# A minibinder against Immunity protein 22

The surface of Immunity protein 22 from Oceanospirillales that this binder covered was an exposed β-strand flanked by helices and loops bearing aromatic and acidic side chains. The 66-residue binder laid its fourth strand along that edge, with its third strand and an N-terminal loop reaching nearby residues.

Target sequence: MNFEKEGIVSVWYSTADYASIPDSYFEEDEQGLDQWAKNYQIISYDPENMETNGCETGCAPTKDIIGPCSWSGSYGEAVIKKIEKIGDKKISWLILLFDFEYRAKKTHIFQDEYVNFVGCFPFDIDANQLD

Starting binder: EIEKLRRRAKNVKLLKQTVLTDDDIKIRSIFLDLDSGKLIEYIQIITKDGPIFFNEKYVPLEALNQ

The two are predicted to dock like this:
Amino acid sequence: MNFEKEGIVSVWYSTADYASIPDSYFEEDEQGLDQWAKNYQIISYDPENMETNGCETGCAPTKDIIGPCSWSGSYGEAVIKKIEKIGDKKISWLILLFDFEYRAKKTHIFQDEYVNFVGCFPFDIDANQLD
Amino acid sequence: EIEKLRRRAKNVKLLKQTVLTDDDIKIRSIFLDLDSGKLIEYIQIITKDGPIFFNEKYVPLEALNQ
């Protein structure tokens, strides 16, 4: 299924300690897909559109994790509010996939062992970082 | 001190590393992804008493020039 969508960022986050996640979770197959992609039924994405940010150990307030991310002034507050609605005020790390609209209503997959899907958000490449 | 990435860990080559020491220690590393030929920027910020932050993303070739 093709999830490419210009102007949309898909967001995942974790509260699991990054250093404690097994290396096998991040190992990529011959198609460049790791366990995260496989768990979410993502068969293709452009790795140049992926950004990850977080704490190597422990958690920090969501704003401290998302604020330094690219263009986060245009989507960061919406992401923070949605994560709080899910139940978390502190996170360990997140995945941003720009120009990508993950269709959770079709896959019915919202979480795996380590990572939770937040939602899809419009973003603006002219935006400064959230602050 | 980052010499490999957790993502793509087995097939990268460190090309450039810059350390900036202010209040925090910022380590900026540029890796070559040997599978794709593209560049990955990894930034680590070591805070005094707090967590170690990281950021990882692909960057254009111009990133080698800072």

All structures and binding changes described here were computed, not measured. Each design was made from, and compared with, the best one so far, called the working design.

## F53->I

Binder F53, on the fourth strand, rested against target C55, A60 and I65. With isoleucine there, computed binding went down sharply, and no reliable pose emerged. The shorter, branched side chain probably could not cover this nonpolar patch as the ring had.

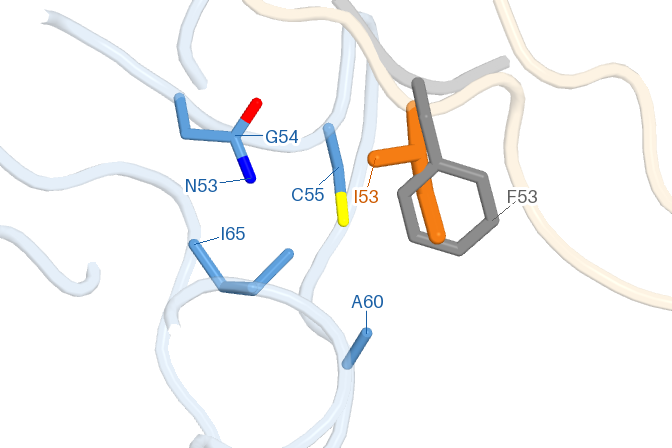
F53->I near target C55, A60 and I65, with the old side chain gray, the new one orange and target residues blue. Each close-up shows one of several predicted models, with close polar atoms joined by dashes; only those that persist from model to model count as bonds in the text.

## K38->Y, F54->I and E56->V

In the binder, third-strand K38 formed a salt bridge with target E48, F54 lay against target Y18, W93 and the stretch from T52 to E56, and E56 paired its backbone with target T52. Computed binding went down. The pose shifted, Y38 met target P47, and I54 packed only against target E56, although I54 and V56 kept their backbone hydrogen bonds. Lost aromatic packing and charge pairing may both have contributed.

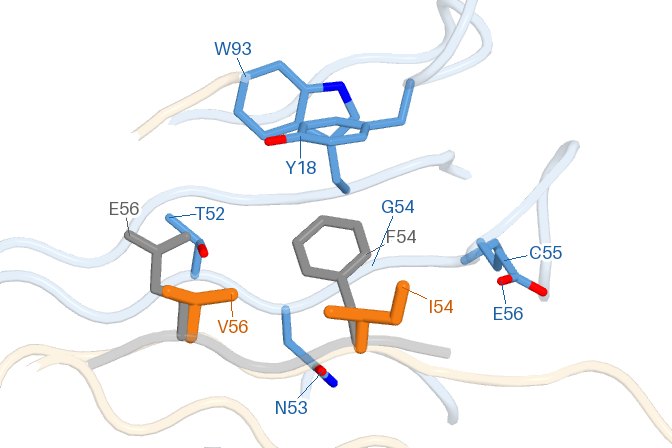
F54->I and E56->V beside target Y18, W93 and T52 through E56.

## Q44->R

Binder Q44, on the third strand, hydrogen-bonded to target E56. Arginine made computed binding go up, and this became the working design. R44 lay against the same glutamate and formed a salt bridge with it, which apparently outweighed the loss of binder Y42's hydrogen bond to that residue.

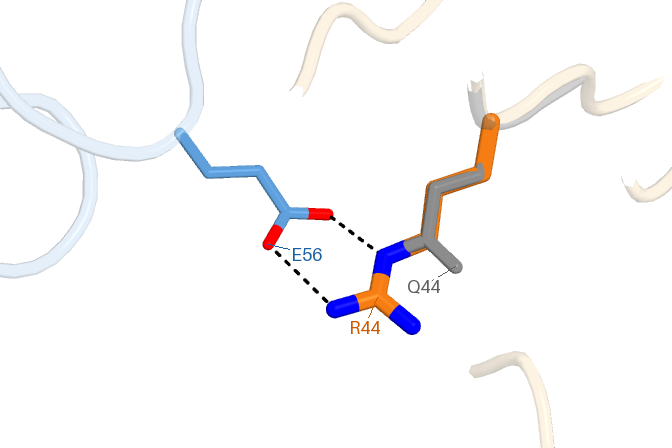
Q44->R beside target E56.

## R7->S, F53->Y and F54->P

Binder loop residue R7 touched target F26 and M50 and paired with target D34, while F53 and F54 covered the target strand and its surroundings. Computed binding went far down, leaving no dependable pose. Proline lacks the amide hydrogen used in strand pairing, making it a plausible cause, though the other edits could share the blame.

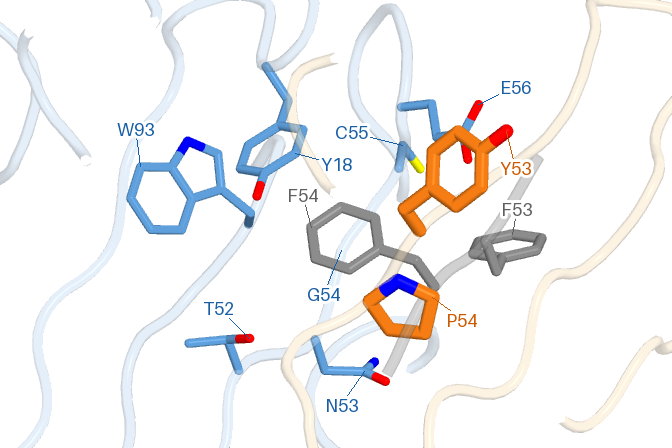
F54->P and F53->Y, laid onto the earlier pose, near target Y18, G54, C55 and W93.

## A9->L

Binder A9, in the loop, had no lasting contact with the target. When it became leucine, computed binding went down. L9 made no lasting contact either, and binder L5 now touched target E56. These contacts did not explain the decline.

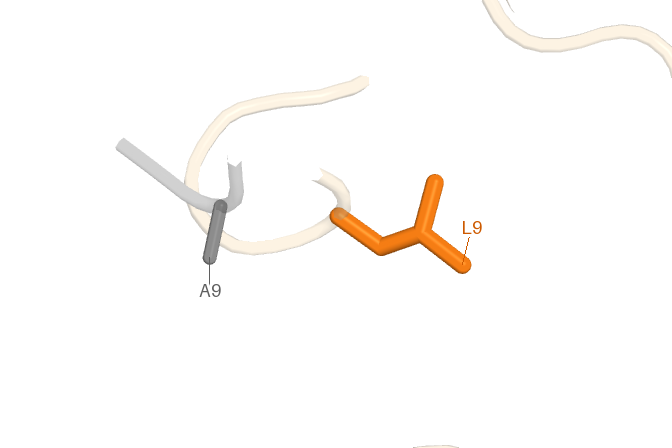
A9->L, with no target residue near enough to draw.

## R44->E, E56->D and Y58->F

Binder R44 paired with target E56, the binder's own E56 bonded to the backbone of target T52, and fourth-strand Y58 leaned on target P47 and E48. Computed binding went down steeply, and the binder could not be placed with confidence. Repulsion between the new E44 and target E56 was a likely contributor, but that edit was not tested alone.

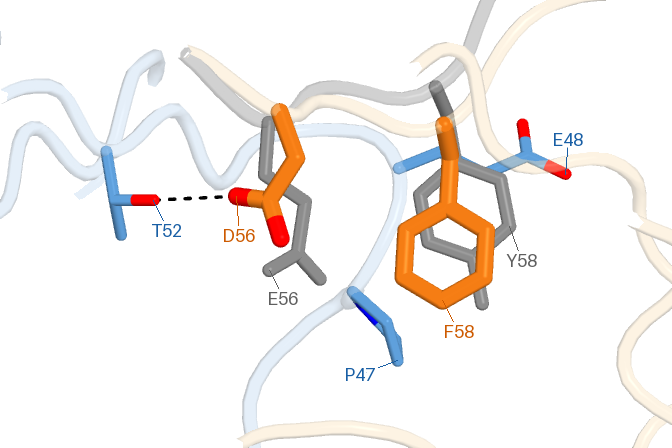
Y58->F and E56->D near target P47, E48 and T52.

## K38->N, Y42->H and Y58->K

Binder K38 touched target E48, Y42 grazed target E56, and Y58 covered target P47 and E48. Together the edits sent computed binding far down. K58 still reached P47 and E48, but N38 only brushed them and H42 had no steady partner. Thinner coverage of that helical patch may have mattered.

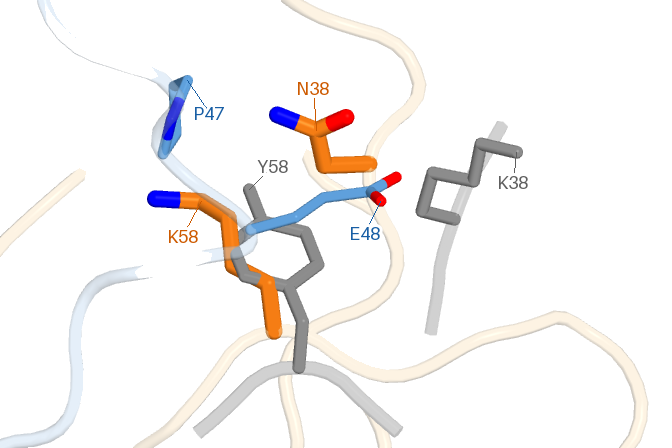
Y58->K and K38->N beside target P47 and E48.

## R7->V, R8->K and K38->R

Binder R7 engaged target F26, M50 and D34, its neighbor R8 skimmed target E28, P47 and M50, and K38 touched target E48. Computed binding went down by a wide margin. V7 lost its hold on the target, while binder K8, K10 and R38 formed salt bridges with target D23, E28 and E48, respectively. These new pairs seemingly could not replace R7's contacts.

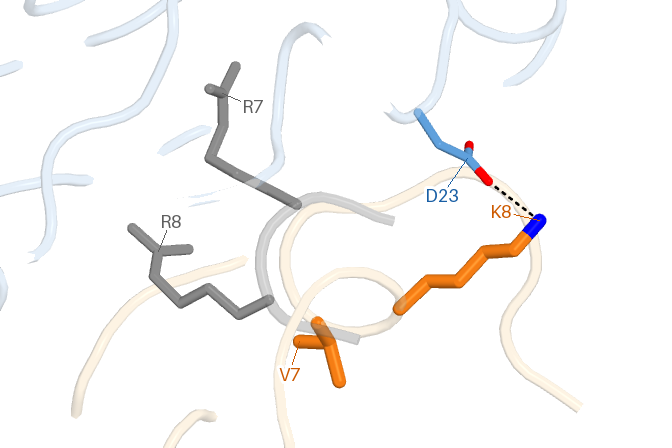
R7->V and R8->K near target D23, with the old binder laid onto the new pose.

## K38->E, I52->V and F54->D

Binder K38 lay against target E48, I52 paired its backbone with target E56, and F54 reached across the target strand to Y18 and W93. Computed binding went down heavily, with no trustworthy pose. Adding carboxylates against an acidic surface, one in place of a well-packed ring, was probably unfavorable.

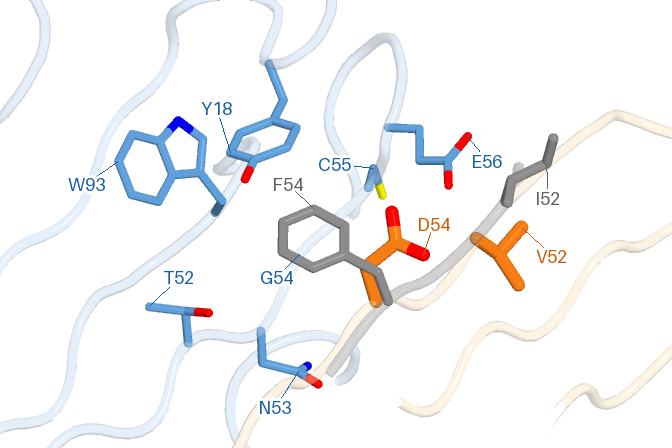
F54->D and I52->V, laid onto the earlier pose, near target Y18, E56 and W93.

## A9->D, I45->V and P51->K

Binder A9 and third-strand I45 had no steady target contacts, and fourth-strand P51 only grazed target C55. Computed binding went up, and all three edits joined R44 in the working design.

K51 lightly touched target T57, while binder I52 gained packing and a backbone hydrogen bond to that threonine. Binder Y42 regained its bond to target E56, and R44 kept its salt bridge but lost its packing. Removing proline may have let the strand settle closer, although no edit was isolated.

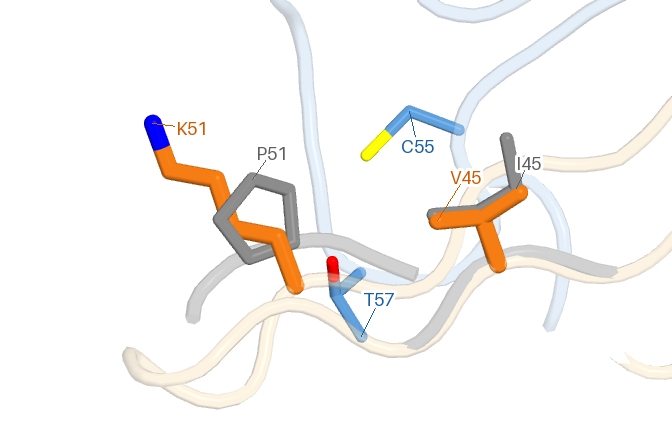
P51->K and I45->V with target C55 and T57.

## K10->V, K51->Y and E56->P

Binder loop residue K10 had no regular partner, K51 brushed target T57, and E56 paired with the backbone of target T52. Computed binding went down greatly, and the pose became uncertain. Proline could have disrupted strand pairing, though losing the glutamate or either lysine might also have counted.

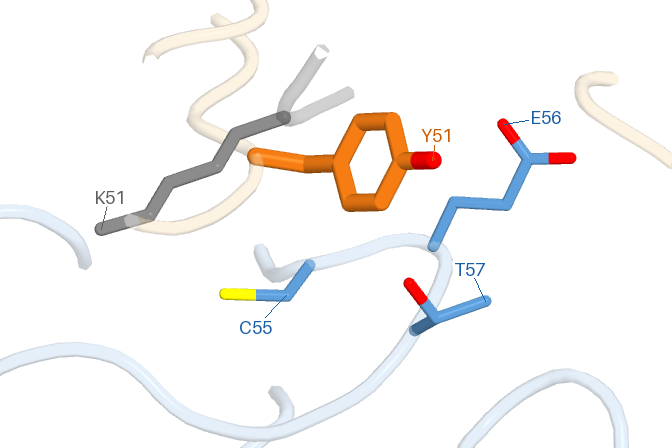
K51->Y near target C55, E56 and T57.

## E56->V

Binder E56 met the target through its backbone bond to T52. With valine as the only edit, computed binding went far down. That bond survived, and binder K10 gained a salt bridge with target E28, so the contacts did not account for the loss. The side chain evidently mattered even where the visible interaction belonged to the backbone.

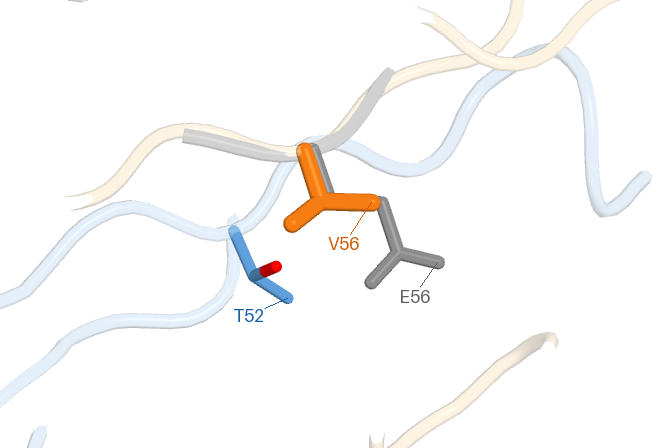
E56->V beside target T52.

## R7->F

Binder R7 rested on target F26 and M50 while pairing with target D34. Phenylalanine drove computed binding sharply down. F7 found no stable contact, and binder R6 lost its hold on target Y18 and I21, although binder R8, D9 and K10 picked up contacts with target acids. As with valine earlier, a nonpolar residue probably could not reproduce arginine's combination of reach and charge.

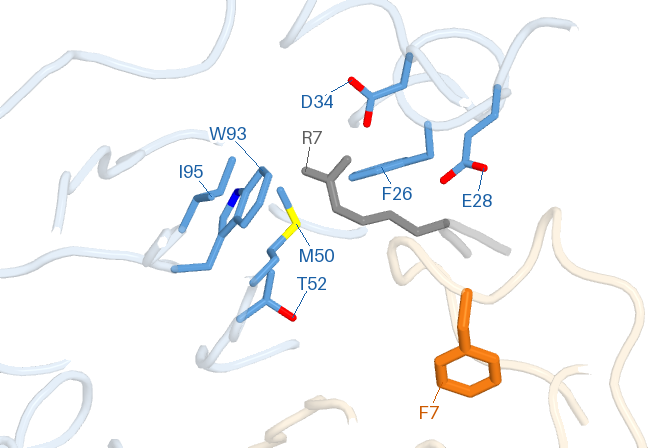
R7->F near target F26, D34 and M50.

## F54->I

In the working design, binder F54 contacted target Y18 and N53 through E56. Computed binding went down steeply with isoleucine. I54 kept the backbone bond to target G54 but packed only against target E56, while binder Y42 and I52 lost their links to target E56 and T57, respectively. The broad ring appeared both to fill its site and to support neighboring contacts.

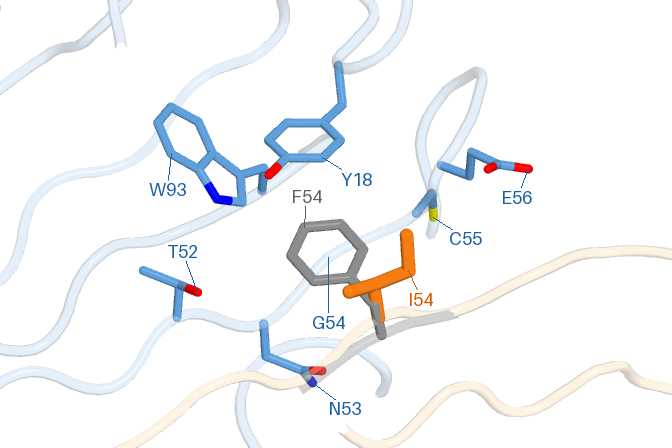
F54->I beside target Y18, W93 and T52 through E56.

## I52->K, F53->I and F54->T

Along the binder's fourth strand, I52 touched target E56 and T57, F53 covered target C55, A60 and I65, and F54 spanned the target strand and Y18. Computed binding went a long way down. Backbone pairing persisted, but K52 lost T57, I53 touched only target G54, and T54 no longer reached Y18. Strand pairing thus seemed insufficient without the side-chain packing around it.

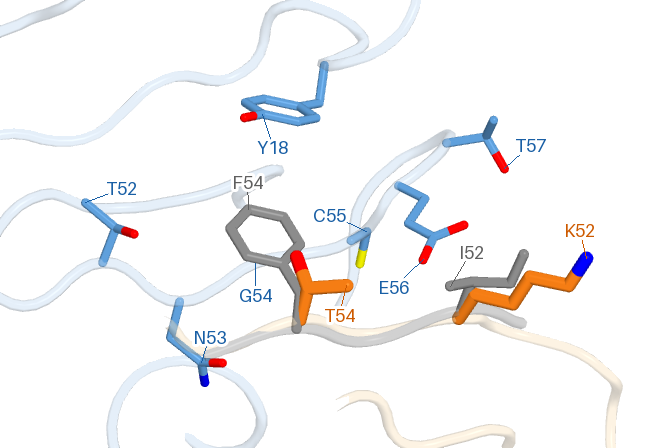
F54->T and I52->K near target Y18 and T52 through T57.

## Y58->R

Binder Y58 sat against target P47 and E48. After the edit, computed binding went down. R58 touched both residues without forming a salt bridge; elsewhere, binder R6 lost target Y18 and I21, and K10 paired with target E28. A ring may suit the proline surface better than a flexible cation, consistent with the earlier design containing K58.

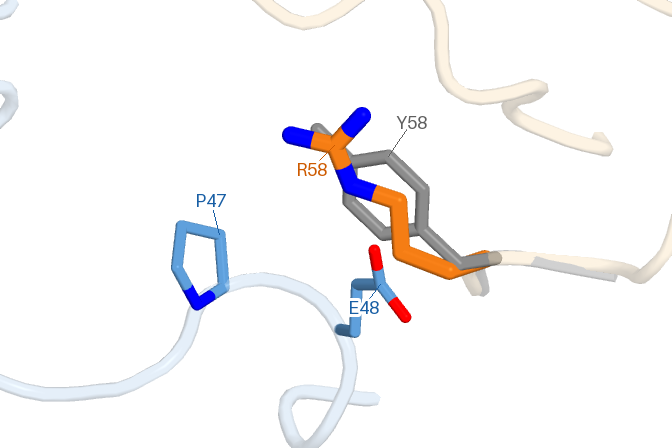
Y58->R beside target P47 and E48.

## K38->R, R44->Q and E56->M

Binder K38 touched target E48, R44 paired with target E56, and binder E56 bonded to the backbone of target T52. The combination took computed binding far down. R38 gained a salt bridge and M56 kept the backbone bond, but Q44 scarcely reached its partner. Binder R7 also took over R6's bonds to target Y18 and I21. Reversing the favorable Q44->R edit and replacing the binder's glutamate were both plausible costs.

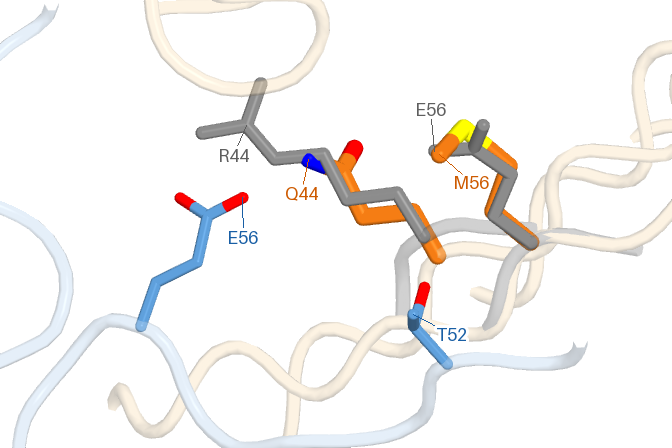
E56->M and R44->Q near target T52 and E56.

## R8->K, K51->A and F54->R

Binder R8 paired with target E28 and touched target P47, K51 grazed target T57, and F54 covered the target strand and Y18. Computed binding went down sharply. K8 kept the salt bridge, A51 had no steady contact, and R54 packed against and hydrogen-bonded to Y18 while pairing with target E56. As with F54->I, binder Y42 lost its bond and I52 lost target T57, suggesting that new polar contacts could not replace the ring's fit.

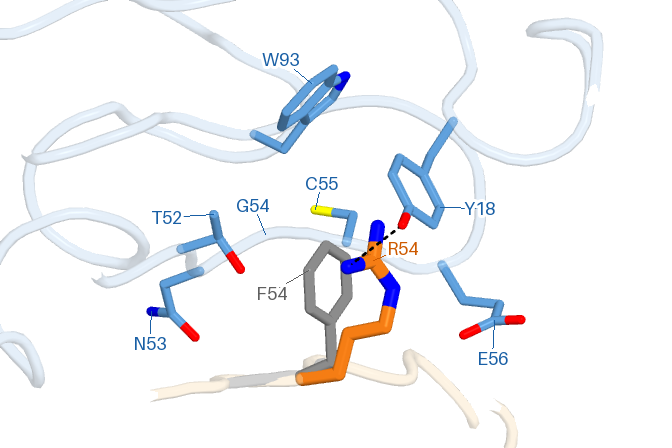
F54->R near target Y18, G54, E56 and W93.

## The resulting design

The best design carried A9->D, Q44->R, I45->V and P51->K. Its computed binding was far above that of the starting binder, and its interface was predicted with confidence.

Final binder: EIEKLRRRDKNVKLLKQTVLTDDDIKIRSIFLDLDSGKLIEYIRVITKDGKIFFNEKYVPLEALNQ

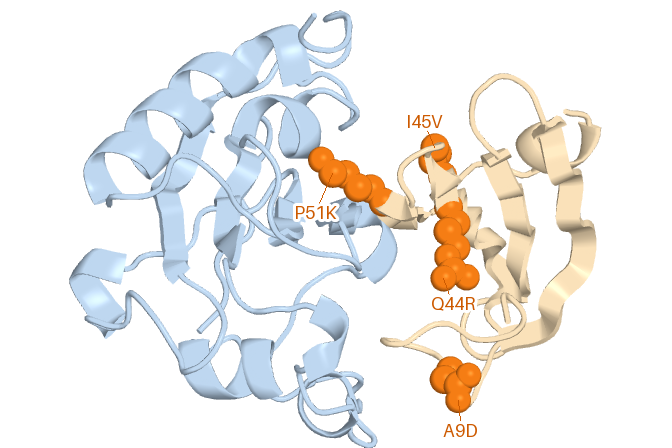
The final complex, with the target pale blue, the binder pale orange and side chains changed from the start as orange spheres.

## What this target wants from a binder

The predictions favored a binder strand paired with the backbone of target T52, G54 and E56 and carrying aromatic side chains. These were binder F53 against target C55, A60 and I65, F54 across the target strand and Y18, and Y58 against target P47 and E48. Single edits that removed any of these rings lowered computed binding.

Around that strand, they favored well-placed positive charge: binder R44 at target E56, and R7 at target D34 with packing against F26 and M50. Binder R6 and R8 also paired with target D23 and E28, though neither was tested alone. Glutamate was preferred to valine at binder position 56 for reasons the contacts left unclear.

The predictions argued against nonpolar residues at binder position 7 and leucine at 9. On the weaker evidence of combined edits, they also disfavored proline within the paired strand and acids at binder positions 38, 44 and 54. Extra salt bridges elsewhere did not rescue computed binding once a central contact was lost.